Biochemist: The target is a phosphomannomutase from Campylobacterales, possibly just one domain of it: MKRIIIEDKIFELSQIKQLYPAVEVFTGINDEVTQISLEWMDMESKGRVEVKRYAIFIVFKDDAKISFYYESREKLNIALKNIILK

The starting binder is a nanobody: QVQLVESGGGLVQAGGSLRLSCAASGLTSSIYSMAWFRRAPGKEREFVAAIRWSDGSTYYADSVKGRFTISRDHAKNTVSLQMNSLRPEDTAVYYCAAHGASFSGRYSDGPPTPYWGQGTRVTVSA

Computed backbone of the complex, before any changes:
Amino acid sequence: MKRIIIEDKIFELSQIKQLYPAVEVFTGINDEVTQISLEWMDMESKGRVEVKRYAIFIVFKDDAKISFYYESREKLNIALKNIILK
Amino acid sequence: QVQLVESGGGLVQAGGSLRLSCAASGLTSSIYSMAWFRRAPGKEREFVAAIRWSDGSTYYADSVKGRFTISRDHAKNTVSLQMNSLRPEDTAVYYCAAHGASFSGRYSDGPPTPYWGQGTRVTVSA
């Protein structure tokens, strides 16, 4: 049984449908927030993107979801590097 | 399902103008942003201009500021790029790109990913 460890929490890999990073950004309408890819952030973000927070999302096969939030890209990058697959 | 269709490319003399258009169809959610990128022969794709869909705010690469104008028709999900004072170094395939909006609690579509058009060729002759 393969396991994945994220932020000191253990998950069974067989139970995970999706695991991905994203950026929550303000759309410019009130406090409305949307998710964008890190790829888009890197391509467009030279001075315009208003970031709320960075995230790692886990979607399980039963459609349950767990989120880990980070206040900076650096902290997100560290968290991604620290993911352990056993 | 989502398609971005560019038009307006062609051959033009240096100093001339072209207007590119891109229409998005098949969207099931609203648009967060649309942008233009370009790839010159033998080079990597580079950012040209972007427009945030909610309020129409714009951003430009330094190489095109003052010469190019991005605009949108919010009702038609169409973005345009007015390219003035064209130079031979503007020669490239121009790609339309879009990133959709995804609101909290709606995760049916998986990881967020941008959409890309097929590109339209712009050639600027000396």

Where does it sit?

Structural biologist: Across several target strands and a helix carrying W40 and M43. The nanobody's CDR1, CDR3 and framework surround that helix, CDR2 meets target loops around T27 and R48, and CDR3 also reaches target Y20 and Q35. Numbering is sequential along each chain, without an antibody scheme. Every structure and outcome here is computed rather than measured.

Biochemist: What happens with S to L at position 102 and P to T at position 114?

Structural biologist: The modelled interface improves, making this design the baseline for further mutations. In CDR3, L102 gives up the serine's backbone hydrogen bonds to target T34 and Q35, while T114 rests against target W40 as proline does. Binder S33 now hydrogen-bonds to W40 and binder F37 touches it, so a better fit around that tryptophan may outweigh the loss.

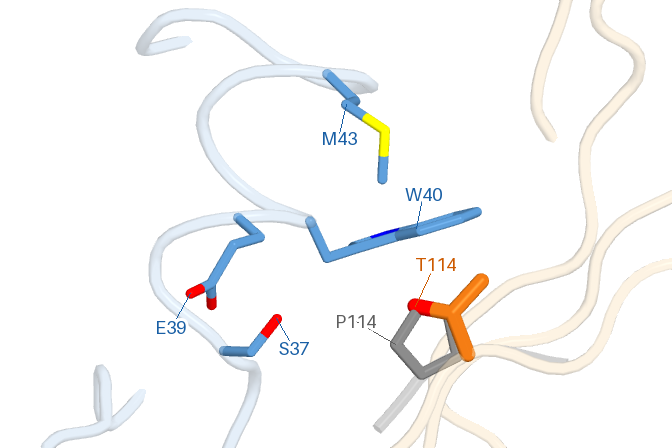
P to T at position 114, with the old side chain gray, the new one orange, and target S37, E39, W40 and M43 blue. Dashes in these pictures mark polar contacts in a single prediction; the text follows the consensus of the predictions, so the two can differ.

Biochemist: And D to G at position 55, H to N at position 99 and F to Y at position 103?

Structural biologist: The modelled interface deteriorates, so the baseline stands. CDR3's H99 lies against target I36, S37 and W40. The smaller asparagine still hydrogen-bonds to S37 and touches W40 but loses the other packing, a possible cause. Binder positions 55 and 103 make little or no contact either way.

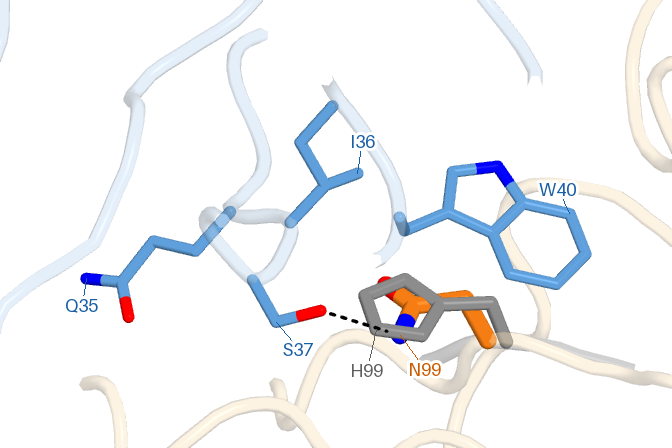
H to N at position 99, beside target I36, S37 and W40.

Biochemist: What about S to D at position 54, P to A at position 112 and T to G at position 114?

Structural biologist: The modelled interface deteriorates sharply, and the nanobody cannot be placed reliably. In the baseline, its S54 hydrogen-bonds to the target's T27 backbone, its P112 nestles among target Y20, Q35, I36 and S37, and its T114 meets target W40. Alanine and glycine may cost CDR3 both packing and rigidity.

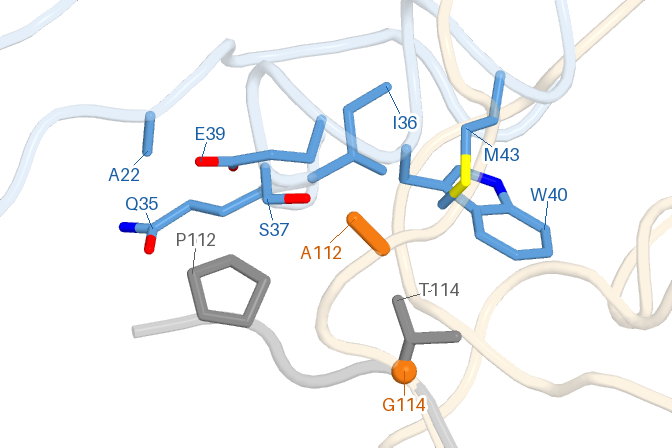
P to A at position 112 and T to G at position 114, overlaid on the earlier pose near target Q35, I36 and W40.

Biochemist: How about A to S at position 101, F to Y at position 103 and Y to P at position 107?

Structural biologist: These improve the modelled interface and all carry forward. The baseline's Y107 has no lasting contact, whereas P107 lies against target F57 and K65 and hydrogen-bonds through its backbone to target Y20. Binder S101 only grazes the target and Y103 stays free, so proline is the likeliest contributor, though it is not tested alone.

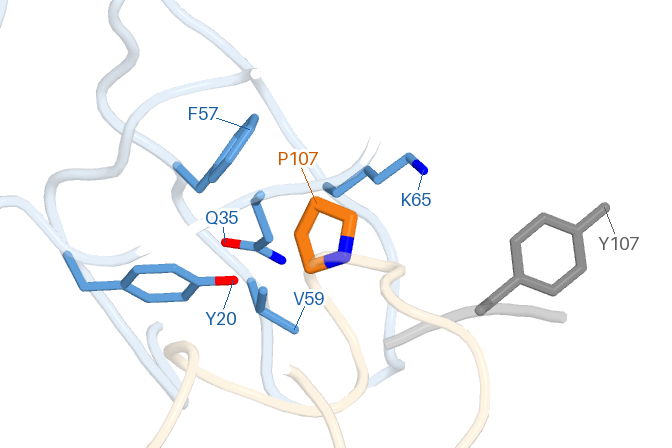
Y to P at position 107 near target Y20, F57 and K65, with the old binder overlaid on the new pose.

Biochemist: What follows from D to G at position 55 and S to H at position 108?

Structural biologist: The modelled interface improves, and this becomes the baseline. Where serine only skims the surface, binder H108 packs against target F57, V59, K65 and I66, with hydrogen bonds to target Y20, S67 and the I66 backbone. A flat ring with polar nitrogens plausibly suits this partly hydrophobic patch of strands. In CDR2, glycine gives up the aspartate's contact with target G28, and nearby binder R52 gains a salt bridge to target E44.

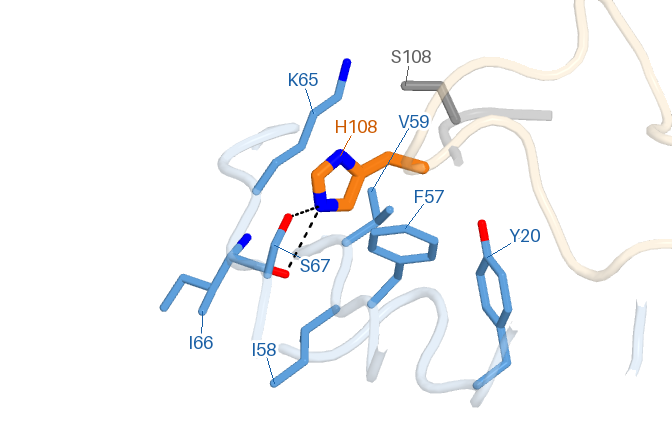
S to H at position 108, among target Y20, F57, V59, K65, I66 and S67.

Biochemist: And R to K at position 52, G to L at position 110 and P to I at position 111?

Structural biologist: The modelled interface deteriorates greatly, leaving no trustworthy pose. Besides its salt bridge, the baseline's R52 hydrogen-bonds to target S45 and the R48 backbone, a network lysine may not reproduce despite its charge. Binder G110 and P111 both engage target Y20, and replacing them could reshape CDR3.

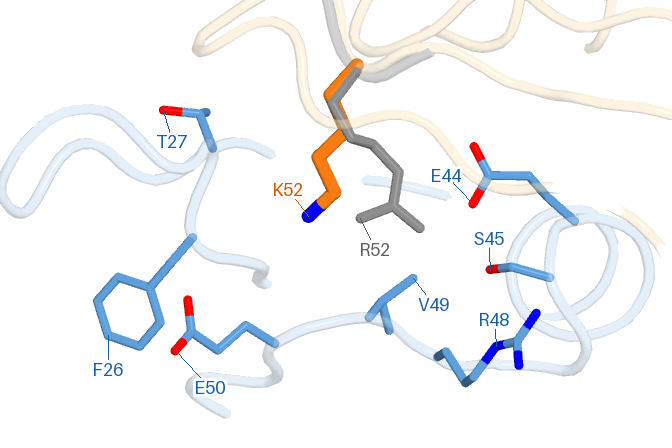
R to K at position 52, overlaid on the earlier pose near target E44, S45 and R48.

Biochemist: What of Y to F at position 59, A to S at position 97 and H to Y at position 99?

Structural biologist: They make the modelled interface deteriorate severely, and the placement becomes uncertain. In the baseline, binder Y59 touches target S45, while binder A97 and H99 adjoin target W40. A more polar serine and a bulkier tyrosine may fit poorly beside that ring.

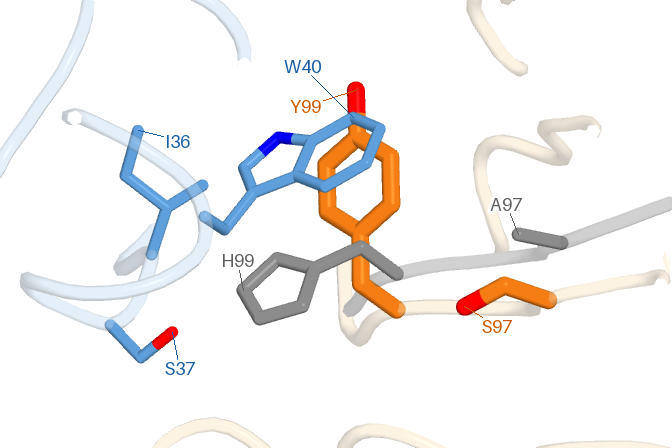
H to Y at position 99 and A to S at position 97, beside target I36, S37 and W40.

Biochemist: What about A to M at position 35 with T to W at position 114?

Structural biologist: The modelled interface deteriorates steeply, with no dependable arrangement. Both original side chains, in CDR1 and CDR3 respectively, are small and already touch target W40, so enlarging them probably crowds it.

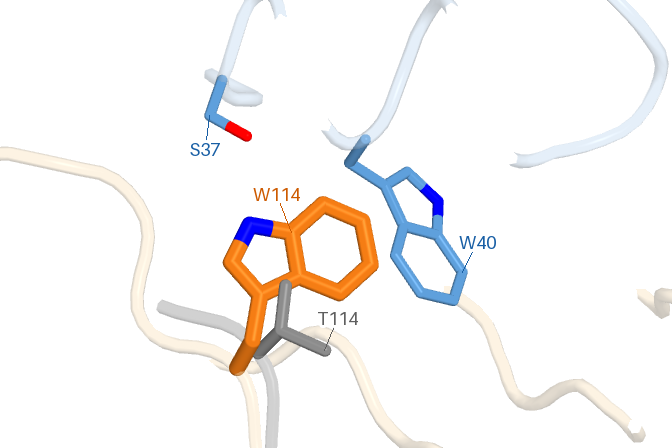
T to W at position 114, overlaid on the earlier pose near target S37 and W40.

Biochemist: And G to E at position 55, Y to L at position 59 and P to N at position 111?

Structural biologist: A large deterioration of the modelled interface follows, and the pose is unresolved. The baseline's G55 only brushes the target, but its Y59 and P111 lean on target S45 and Y20 respectively. Losing those rings may remove support from both CDR2 and CDR3.

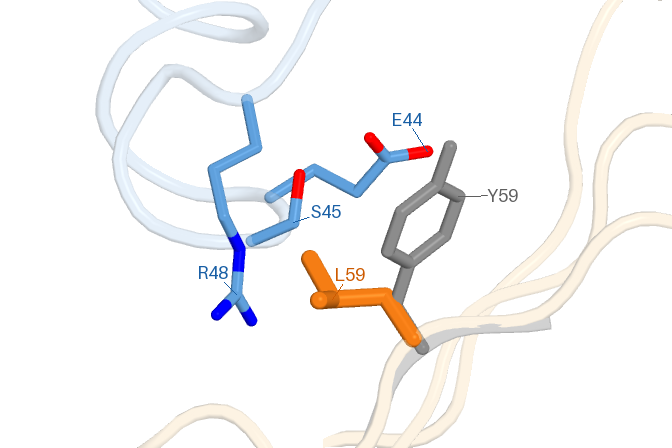
Y to L at position 59, overlaid on the earlier pose near target E44, S45 and R48.

Biochemist: How do P to Y at position 107, H to S at position 108 and T to P at position 114 fare?

Structural biologist: With these starting residues restored, the modelled interface deteriorates markedly. Binder Y107 reaches target F57, K65 and S67, and binder P114 still meets target W40. However, S108 keeps only a glancing touch of target K65, and binder D109 loses its backbone hydrogen bond to target Y20. The missing histidine seems the main cost.

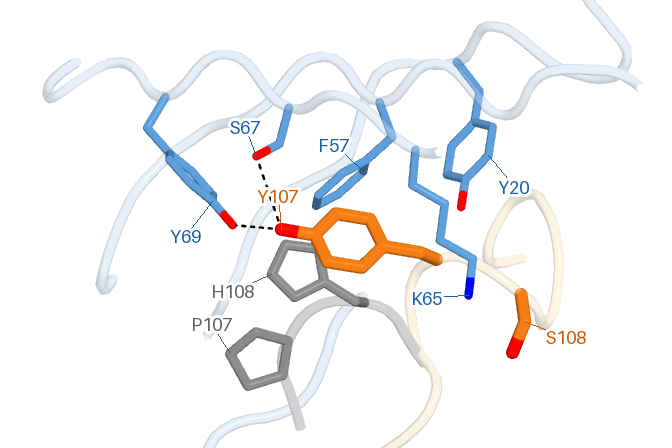
H to S at position 108 and P to Y at position 107 near target F57, K65 and S67, with the old binder overlaid on the new pose.

Biochemist: What about P to Q at position 107, P to V at position 112 and T to I at position 114?

Structural biologist: The modelled interface deteriorates badly, and no clear pose emerges. The original residues contact target F57, the Y20 patch and W40 respectively. Valine and isoleucine are hydrophobic, but the prolines may provide a loop shape that hydrophobicity cannot replace.

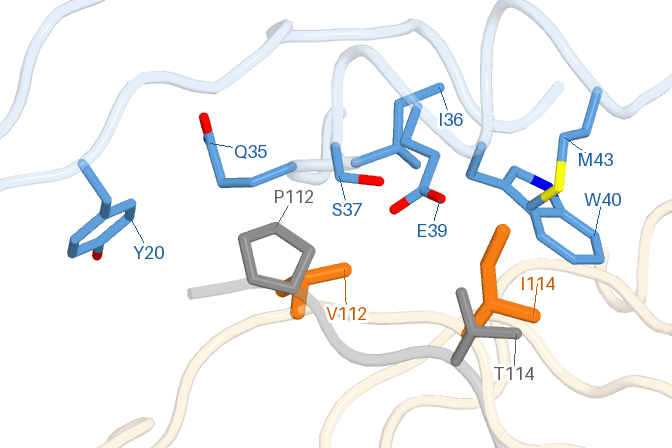
P to V at position 112 and T to I at position 114, overlaid on the earlier pose near target Y20, Q35 and W40.

Biochemist: And H to M at position 99 with H to S at position 108?

Structural biologist: Here the modelled interface deteriorates substantially. Binder M99 still packs against target I36 and W40 but lacks the histidine's hydrogen bond to the target's S37 backbone. Binder S108 holds no stable contact, and its neighbours D109 and G110 lose their bonds to target Y20, suggesting that H108 anchors this stretch.

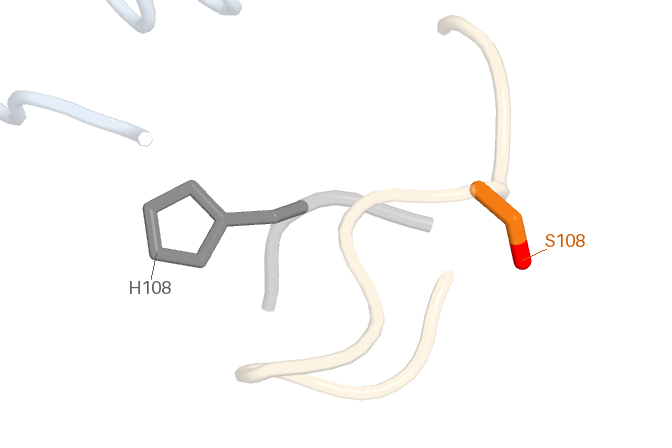
H to S at position 108, with the old binder overlaid on the new pose and no target residue near enough to draw.

Biochemist: What do S to H at position 33 and R to Q at position 52 do?

Structural biologist: The modelled interface deteriorates strongly. In CDR1, histidine trades the serine's hydrogen bonds to target W40 and E44 for packing against target I36 and W40. Neutral Q52 shifts to target F26 and T27, forfeiting the salt bridge. Target E44 thus loses polar partners, and the new contacts apparently do not compensate.

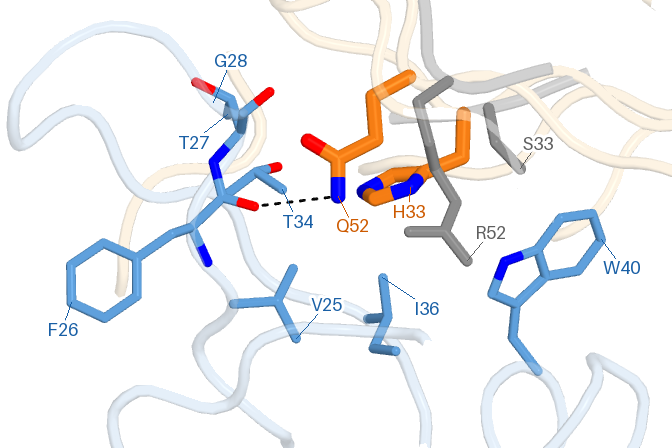
R to Q at position 52 and S to H at position 33, near target F26, T27, I36 and W40.

Biochemist: And S to R at position 33 with P to Y at position 112?

Structural biologist: The modelled interface deteriorates drastically, without a credible placement. Compact residues give way to large ones, at position 33 against target W40 and E44, and at position 112 against target Y20 and Q35 through S37. Crowding could outweigh any attraction between arginine and E44.

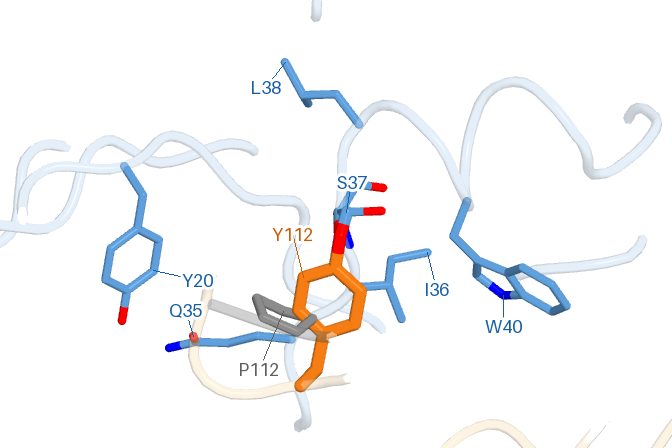
P to Y at position 112, beside target Y20, Q35, I36 and S37.

Biochemist: How about H to I at position 99 and P to L at position 112?

Structural biologist: For this design the modelled interface deteriorates sharply, and its contacts are too uncertain to read. Both baseline residues touch target I36 and S37. Their branched replacements offer neither the histidine's side-chain hydrogen bonding nor the proline's rigidity, and either might matter.

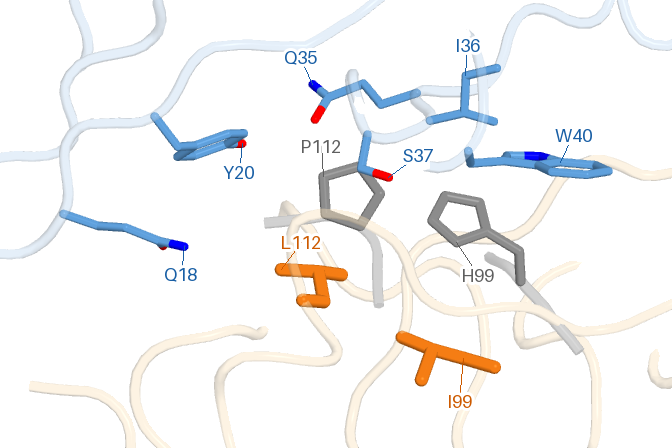
P to L at position 112 and H to I at position 99, near target Y20, I36, S37 and W40.

Biochemist: What of Y to R at position 32, S to I at position 33 and Y to R at position 59?

Structural biologist: The modelled interface deteriorates by a wide margin. CDR1's Y32 covers a largely hydrophobic patch of target V25, T34, I36 and V49, whereas arginine merely grazes T34. Binder I33 touches target W40 without the serine's hydrogen bonds. Binder R59 gains a salt bridge to target E44, but binder R52 loses its own, so the added charge seems only to exchange partners.

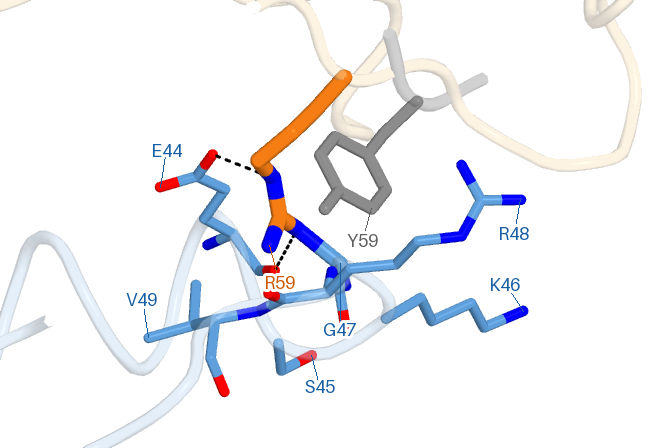
Y to R at position 59, beside target E44, R48 and V49.

Biochemist: And S to A at position 33, H to M at position 99 and T to G at position 114?

Structural biologist: The modelled interface deteriorates heavily, with no settled pose. All three original residues contact target W40. The mutations remove a hydroxyl, a polar ring and a whole side chain, plausibly loosening the pocket around it.

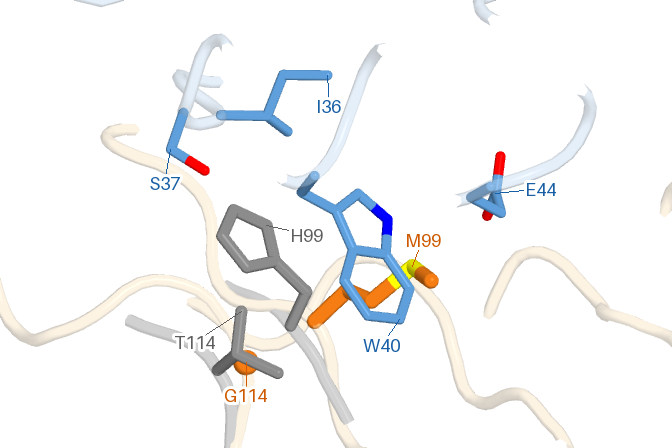
H to M at position 99 and T to G at position 114, overlaid on the earlier pose near target I36, S37, W40 and E44.

Biochemist: Which design is best overall?

Structural biologist: The one carrying G55, S101, L102, Y103, P107, H108 and T114. Its modelled interface is confidently predicted and greatly improved over the start: QVQLVESGGGLVQAGGSLRLSCAASGLTSSIYSMAWFRRAPGKEREFVAAIRWSGGSTYYADSVKGRFTISRDHAKNTVSLQMNSLRPEDTAVYYCAAHGSLYSGRPHDGPPTTYWGQGTRVTVSA

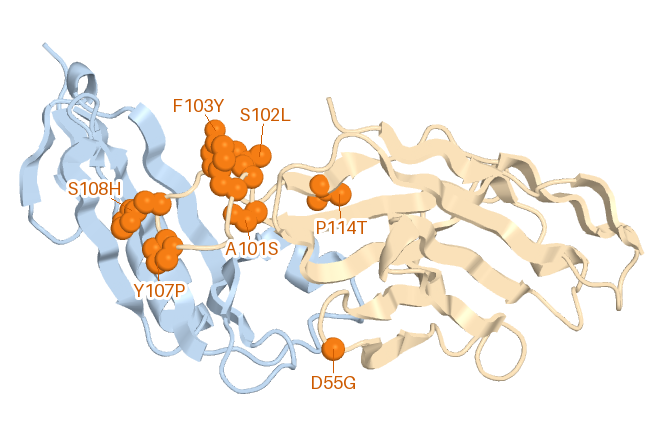
The whole final complex, with the target pale blue, the binder pale orange and side chains that differ from the start as orange spheres.

Biochemist: So what does this target want from a binder?

Structural biologist: The mutations come in groups, so individual preferences are inferences. The predictions favor a close pocket around target W40 and M43, built from the binder's compact A35, A97 and T114, its hydrogen-bonding H99 and its aromatic framework residues F37 and W116. For target E44, they favor a small hydroxyl at binder position 33 and arginine at 52, with tyrosine nearby at 59. The hydrophobic patch around target V25 and I36 suits an aromatic ring at binder position 32.

Along the strands, they favor the binder's P107 and H108 against the target's F57 patch, with binder G110, P111 and P112 shaping the loop over target Y20. They count against adding bulk around W40, stripping E44 of polar partners, and replacing those CDR3 histidines or prolines.